# Fitting a minibinder to a bacterial acylphosphatase

The target is an acylphosphatase from Bacteria division CPR2, possibly one domain of the protein: MVKRLHLLVKGDVRGVFYRHHASKKARDLKLTGRIRNEANGDVSISVEGESDALKDFVDWAWEGSPMAEVADVDTTESEAISEFEDFQII

The starting design is a helical minibinder of 94 residues: SEREKILKKIEKLLKKFEKQLKKAEKNLSRDTIDDVMDAMEDLMIELKKVDEEISKEARKIVEDFEEARSNDDDKLEVLKEYYKKIKKLVEDLQ

The site centers on a target loop running from Val13 to Phe17. Around it lie a helix carrying Arg19, His20, His21 and Lys24, a loop containing Pro66 and Met67, and the strand residues Asp12 and Ile89. The binder meets this surface with its second and third helices.

All structures here are computed, so every effect on binding is a prediction rather than a measurement. Each round edits the reference, meaning the best design so far.

## The middle of helix 2

Q: What does Glu41Tyr do in binder helix 2?

A: It ranks worse. Glu41 lies against target Phe17, His21 and Pro66 and hydrogen-bonds to His21. Tyrosine keeps the packing and reaches target Met67, but its hydrogen bond goes to the Met67 backbone instead. Binder Ile45 also loses Met67, and binder Glu63 its salt bridge to target Arg14. The ring's added contact apparently does not repay these losses.

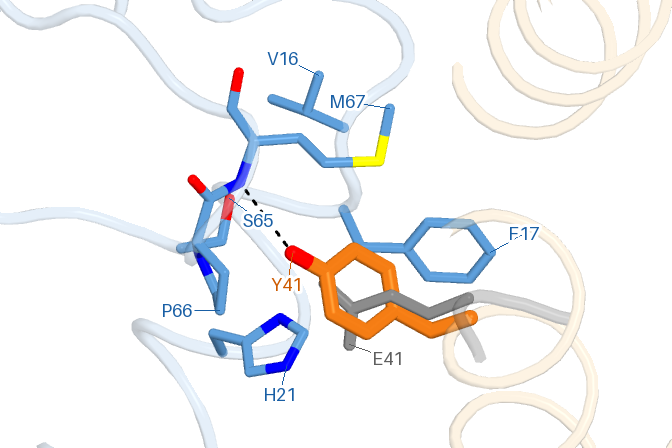
Glu41Tyr near target Phe17, His21, Pro66 and Met67, with the old side chain gray, the new one orange and target residues blue. In every panel, a dashed line is a polar contact in that particular model; the text goes by what most predictions agree on, which may be fewer bonds.

## Helix 3 along the Gly15 loop

Q: Can lysine stand in for arginine, as in Arg59Lys?

A: The edit is predicted to be harmful. Both side chains form a salt bridge with target Asp12 and a hydrogen bond to the target Arg14 backbone. Lysine, however, loses contact with target Val16, and binder Glu63 no longer pairs with Arg14. Arginine's broader tip may fit this loop better.

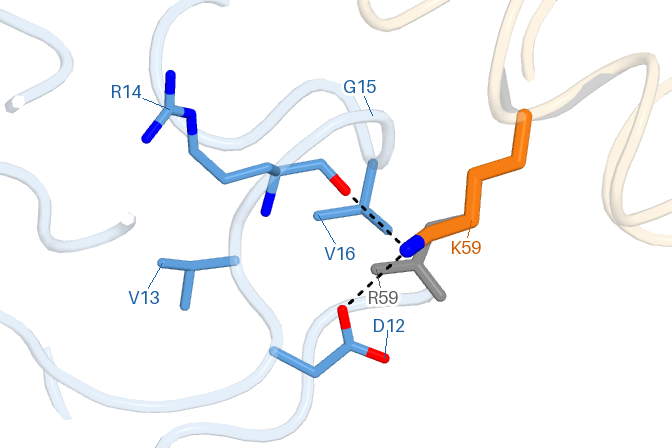
Arg59Lys beside target Asp12, Arg14, Gly15 and Val16.

Q: How does Glu66Val fare, further along helix 3?

A: This design ranks worse. Glu66 hydrogen-bonds to the backbone of target Gly15 and Phe17, and its own backbone bonds to target Arg19. Valine makes no lasting contact, and binder Glu67 loses a hydrogen bond to target Asn37. A carboxylate can accept hydrogen bonds from a loop's NH groups, which a short hydrocarbon cannot.

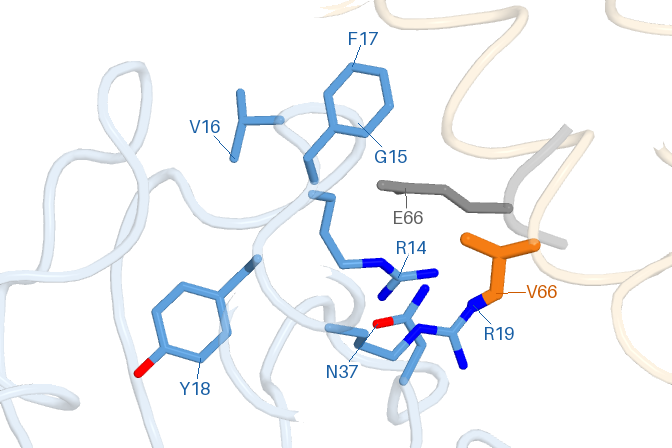
Glu66Val with target Gly15, Phe17 and Arg19.

Q: What about a larger hydrophobic residue, Glu66Phe?

A: It is predicted to be severely damaging. The binder has no reliable placement, so new contacts cannot be read. Plausibly, a nonpolar ring is a poor partner for the backbone groups that glutamate satisfies.

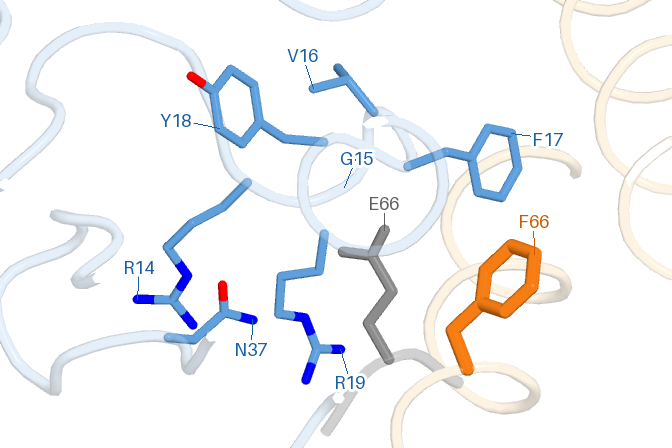
Glu66Phe near target Gly15, Phe17 and Arg19.

Q: What happens with a ring one turn earlier, Val62Phe?

A: It is predicted to be tolerated, ranking about level with the reference. Like valine, phenylalanine rests on target Gly15 and Phe17. Binder Glu66 trades its hydrogen bonds for a salt bridge with target Arg19, which may compensate. Val62 stays.

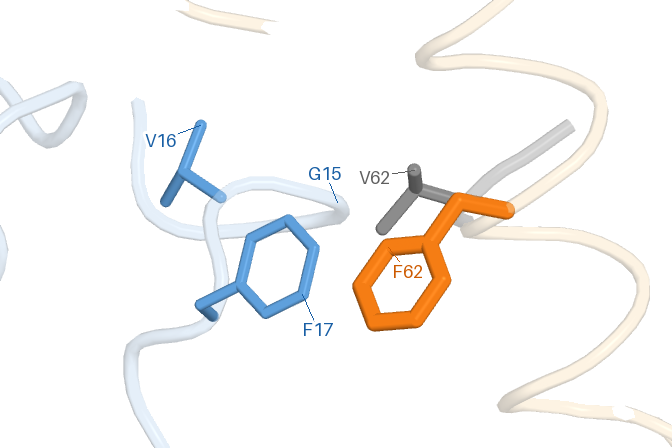
Val62Phe beside target Gly15, Val16 and Phe17.

Q: How does a ring bearing a hydroxyl do, in Glu66Tyr?

A: It ranks worse. Tyrosine lies against target Arg19, His20 and Ile89, giving up glutamate's hydrogen bonds to the loop. Packing on this neighboring surface seems an inadequate substitute.

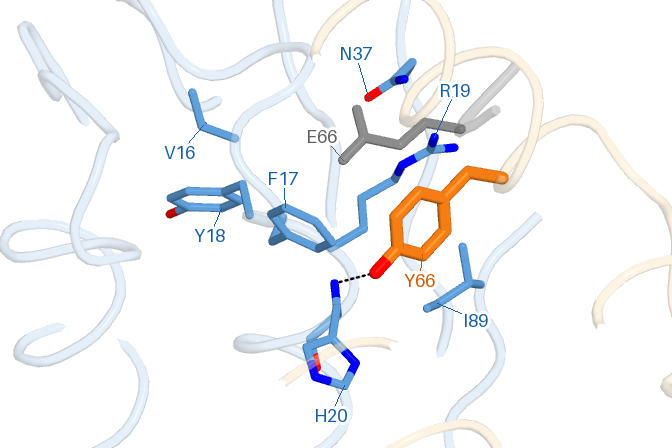
Glu66Tyr among target Phe17, Arg19, His20 and Ile89.

Q: What comes of shortening an acid in helix 3, Glu63Asp?

A: The prediction is that it is harmful. Aspartate keeps both the packing and the salt bridge with target Arg14, so the contacts do not explain the result. Its lower preference for helices is one possible cause.

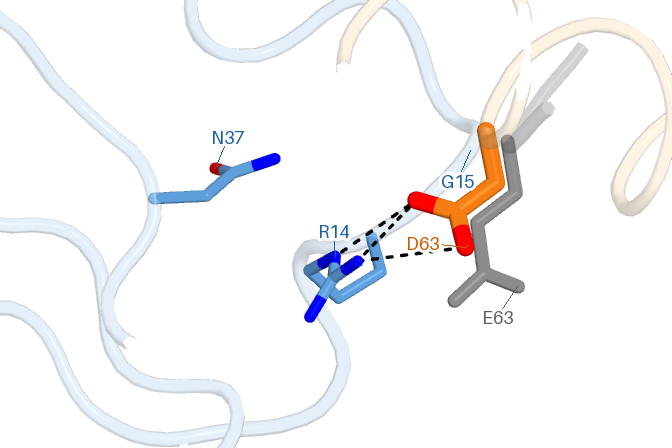
Glu63Asp near target Arg14, Gly15 and Asn37.

Q: And reversing that charge with Glu63Lys?

A: This is predicted to be harmless, with essentially no change in rank. Lysine gives up target Arg14 and rests on target Gly15 instead. The salt bridge therefore looks dispensable: aspartate keeps it and falls behind, while lysine loses it and holds level. Glu63 remains in the reference.

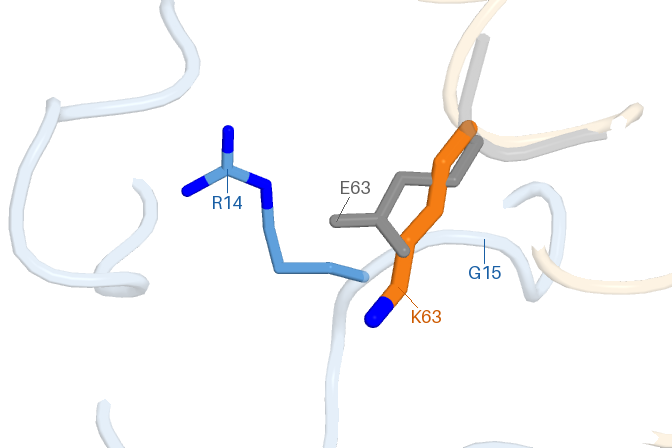
Glu63Lys beside target Arg14 and Gly15.

Q: What does the same reversal do at Glu66Lys?

A: It ranks far worse, and no trustworthy binding arrangement emerges. Lysine cannot accept the hydrogen bonds that glutamate does, and it would bring positive charge near target Arg19. Either could contribute.

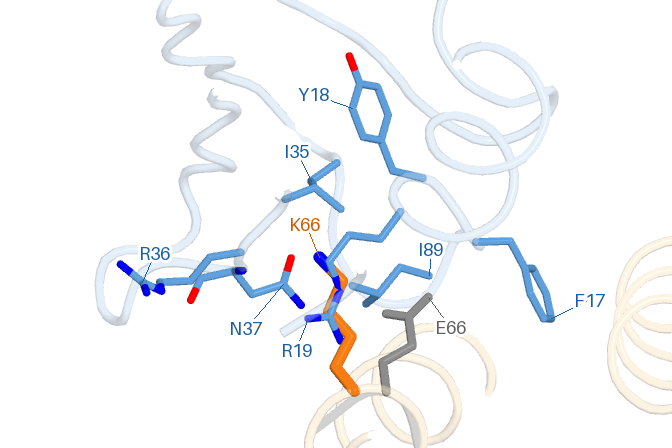
Glu66Lys, overlaid on the reference pose, near target Phe17, Arg19 and Asn37.

## Across both binding helices

Q: How do Asp38Asn, Met40Ser and Glu66Trp perform together?

A: The combination is predicted to be damaging. In helix 2, Asn38 keeps the hydrogen bond to target His20, but the salt bridge with target Lys24 becomes a hydrogen bond. Ser40 only grazes target Phe17, which methionine packs against. In helix 3, Trp66 leaves the loop for target Arg19, His20 and Ile89, and binder Glu67 loses target Asn37. Each edit gives something up, and this round cannot divide the blame.

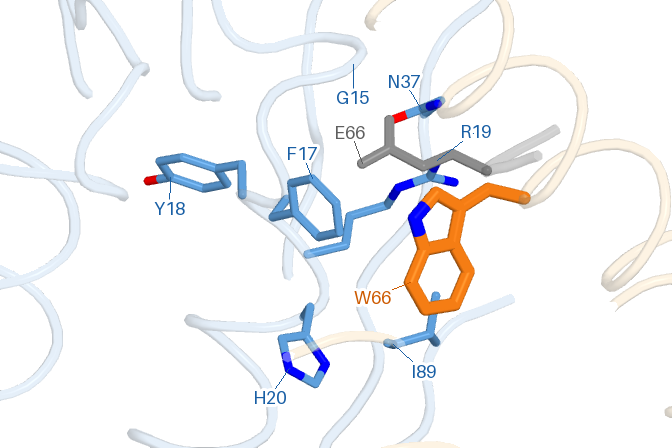
Glu66Trp with target Gly15, Phe17, Arg19, His20 and Ile89.

Q: What is the effect of Ile45Phe, later in helix 2?

A: It ranks much worse. Ile45 sits against target Met67, whereas the phenylalanine variant has no dependable pose. The ring may be too bulky here, though no reliable contacts confirm that.

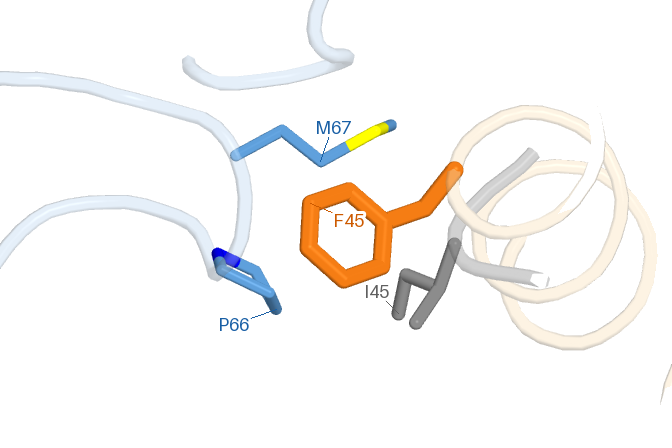
Ile45Phe next to target Pro66 and Met67.

Q: What does Glu66Trp do alone?

A: It is predicted to be very harmful, leaving the binder's position uncertain. As with the other replacements here, losing the carboxylate is the likely cost. The contacts do not show why tryptophan does less badly alongside Asp38Asn and Met40Ser.

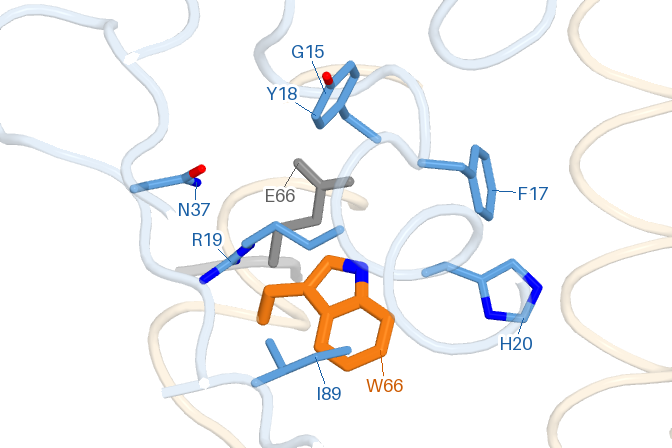
Glu66Trp alone, near target Gly15, Phe17, Arg19 and His20.

## The far end of helix 3

Q: What follows from Arg69Phe?

A: It ranks better and joins the reference. Neither side chain touches the target consistently, but binder Phe65 now packs against target Phe17. The effect may be indirect, perhaps through a shift in the binder's own packing.

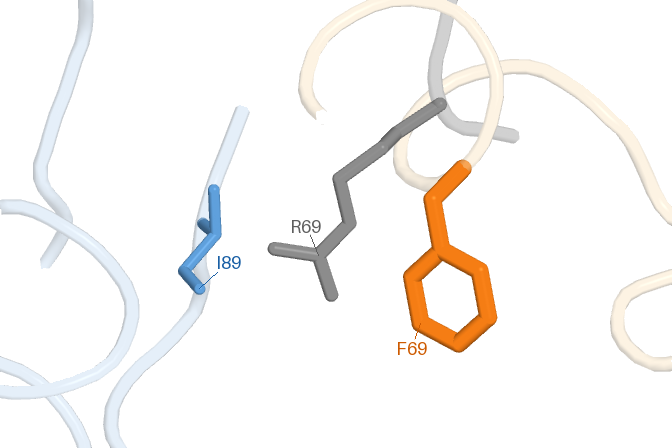
Arg69Phe with target Ile89.

Q: How does the neighboring edit Ser70Tyr fare?

A: It is predicted to be advantageous and is carried forward. Serine scarcely reaches target Arg19 and Ile89, while tyrosine packs against both. A ring suits the hydrocarbon parts of these side chains, and that probably outweighs binder Glu66 losing its hydrogen bond to the target Phe17 backbone. Unlike Glu66Tyr, this edit reaches the patch while keeping the glutamate.

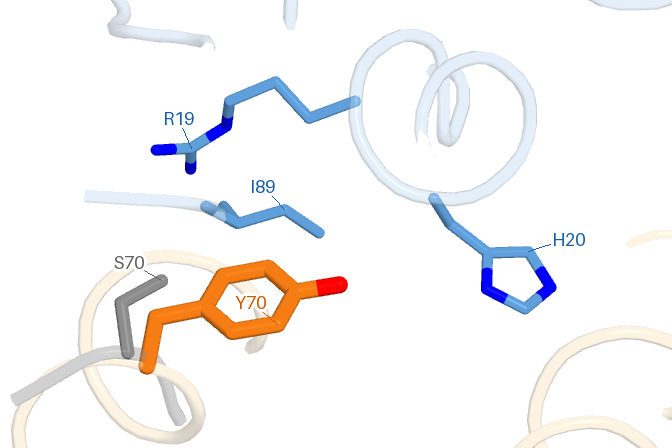
Ser70Tyr beside target Arg19, His20 and Ile89.

## The Phe17 face and its flanks

Q: What do Asp34Tyr, Met37Leu and Met40Ile do together in helix 2?

A: They rank far worse. Tyr34 keeps aspartate's packing on target His20 and Lys24 and adds hydrogen bonds to target Ser23 and Arg27. Leu37 still touches target Phe17 and His20, and Ile40 still touches Phe17. These contacts do not account for the drop. Flexible methionines may fit around Phe17 better than branched side chains, but none of these edits is tested alone.

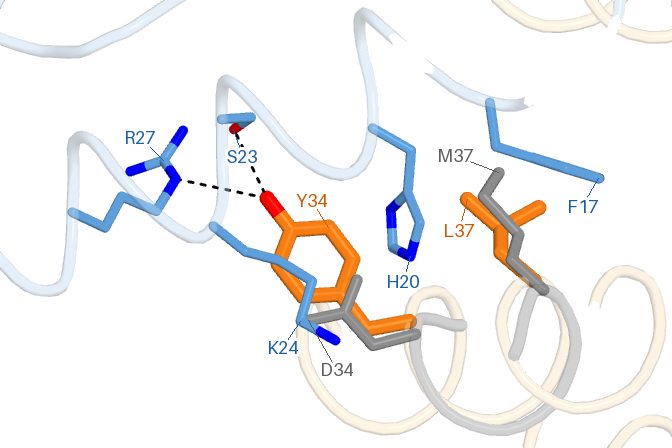
Asp34Tyr and Met37Leu near target Phe17, His20, Ser23, Lys24 and Arg27.

Q: What about Lys48Arg in helix 2, with Glu63Ile and Ala68Glu in helix 3?

A: The set is predicted to be helpful and becomes the reference. Arg48 packs on target Met67 as lysine does. Ile63 replaces the salt bridge to target Arg14 with packing on Arg14 and Gly15, and position 68 has no stable target contact either way.

Elsewhere, binder Glu66 regains its hydrogen bond to the target Phe17 backbone, while binder Phe65 loses Phe17 and binder Glu67 loses target Arg19 and Asn37. Closer packing along the loop could explain the gain, but no single edit can be credited.

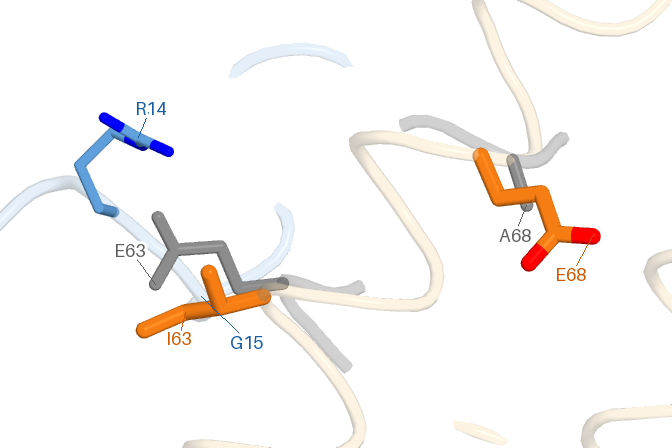
Glu63Ile and Ala68Glu with target Arg14 and Gly15.

## What this target wants

The best design carries Lys48Arg, Glu63Ile, Ala68Glu, Arg69Phe and Ser70Tyr. It ranks far better than the start, and its interface is modeled with confidence.

Its sequence is: SEREKILKKIEKLLKKFEKQLKKAEKNLSRDTIDDVMDAMEDLMIELRKVDEEISKEARKIVIDFEEEFYNDDDKLEVLKEYYKKIKKLVEDLQ

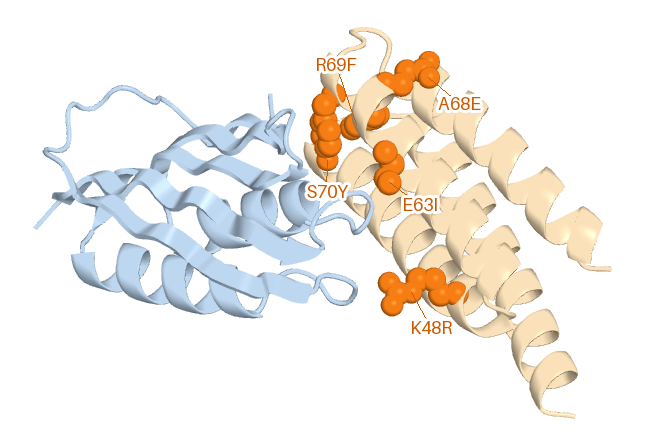
The final complex, with the target pale blue, the binder pale orange and side chains that differ from the start as orange spheres.

Along helix 3, the predictions favor glutamate at 66, facing the backbone of target Gly15 and Phe17, and arginine at 59, paired with target Asp12. They also favor tyrosine at 70 against target Arg19 and Ile89, and phenylalanine at 69 despite its lack of direct contact. Position 62 accepts valine or phenylalanine. Position 63 needs no acid, and isoleucine there belongs to the best combination.

Along helix 2, they favor Glu41 bonded to target His21 and Ile45 against target Met67. The best design also keeps Met37, Met40 and Met44 around target Phe17, and Asp38 facing target His20 and Lys24, although these are never tested individually.

The predictions argue against replacing Glu66 with hydrophobic, aromatic or positive side chains, placing rings at 41 or 45, using lysine at 59 or aspartate at 63, and combining Asp34Tyr, Met37Leu and Met40Ile. Added bulk is favored where it reaches a barely covered patch while the main polar partners stay in place.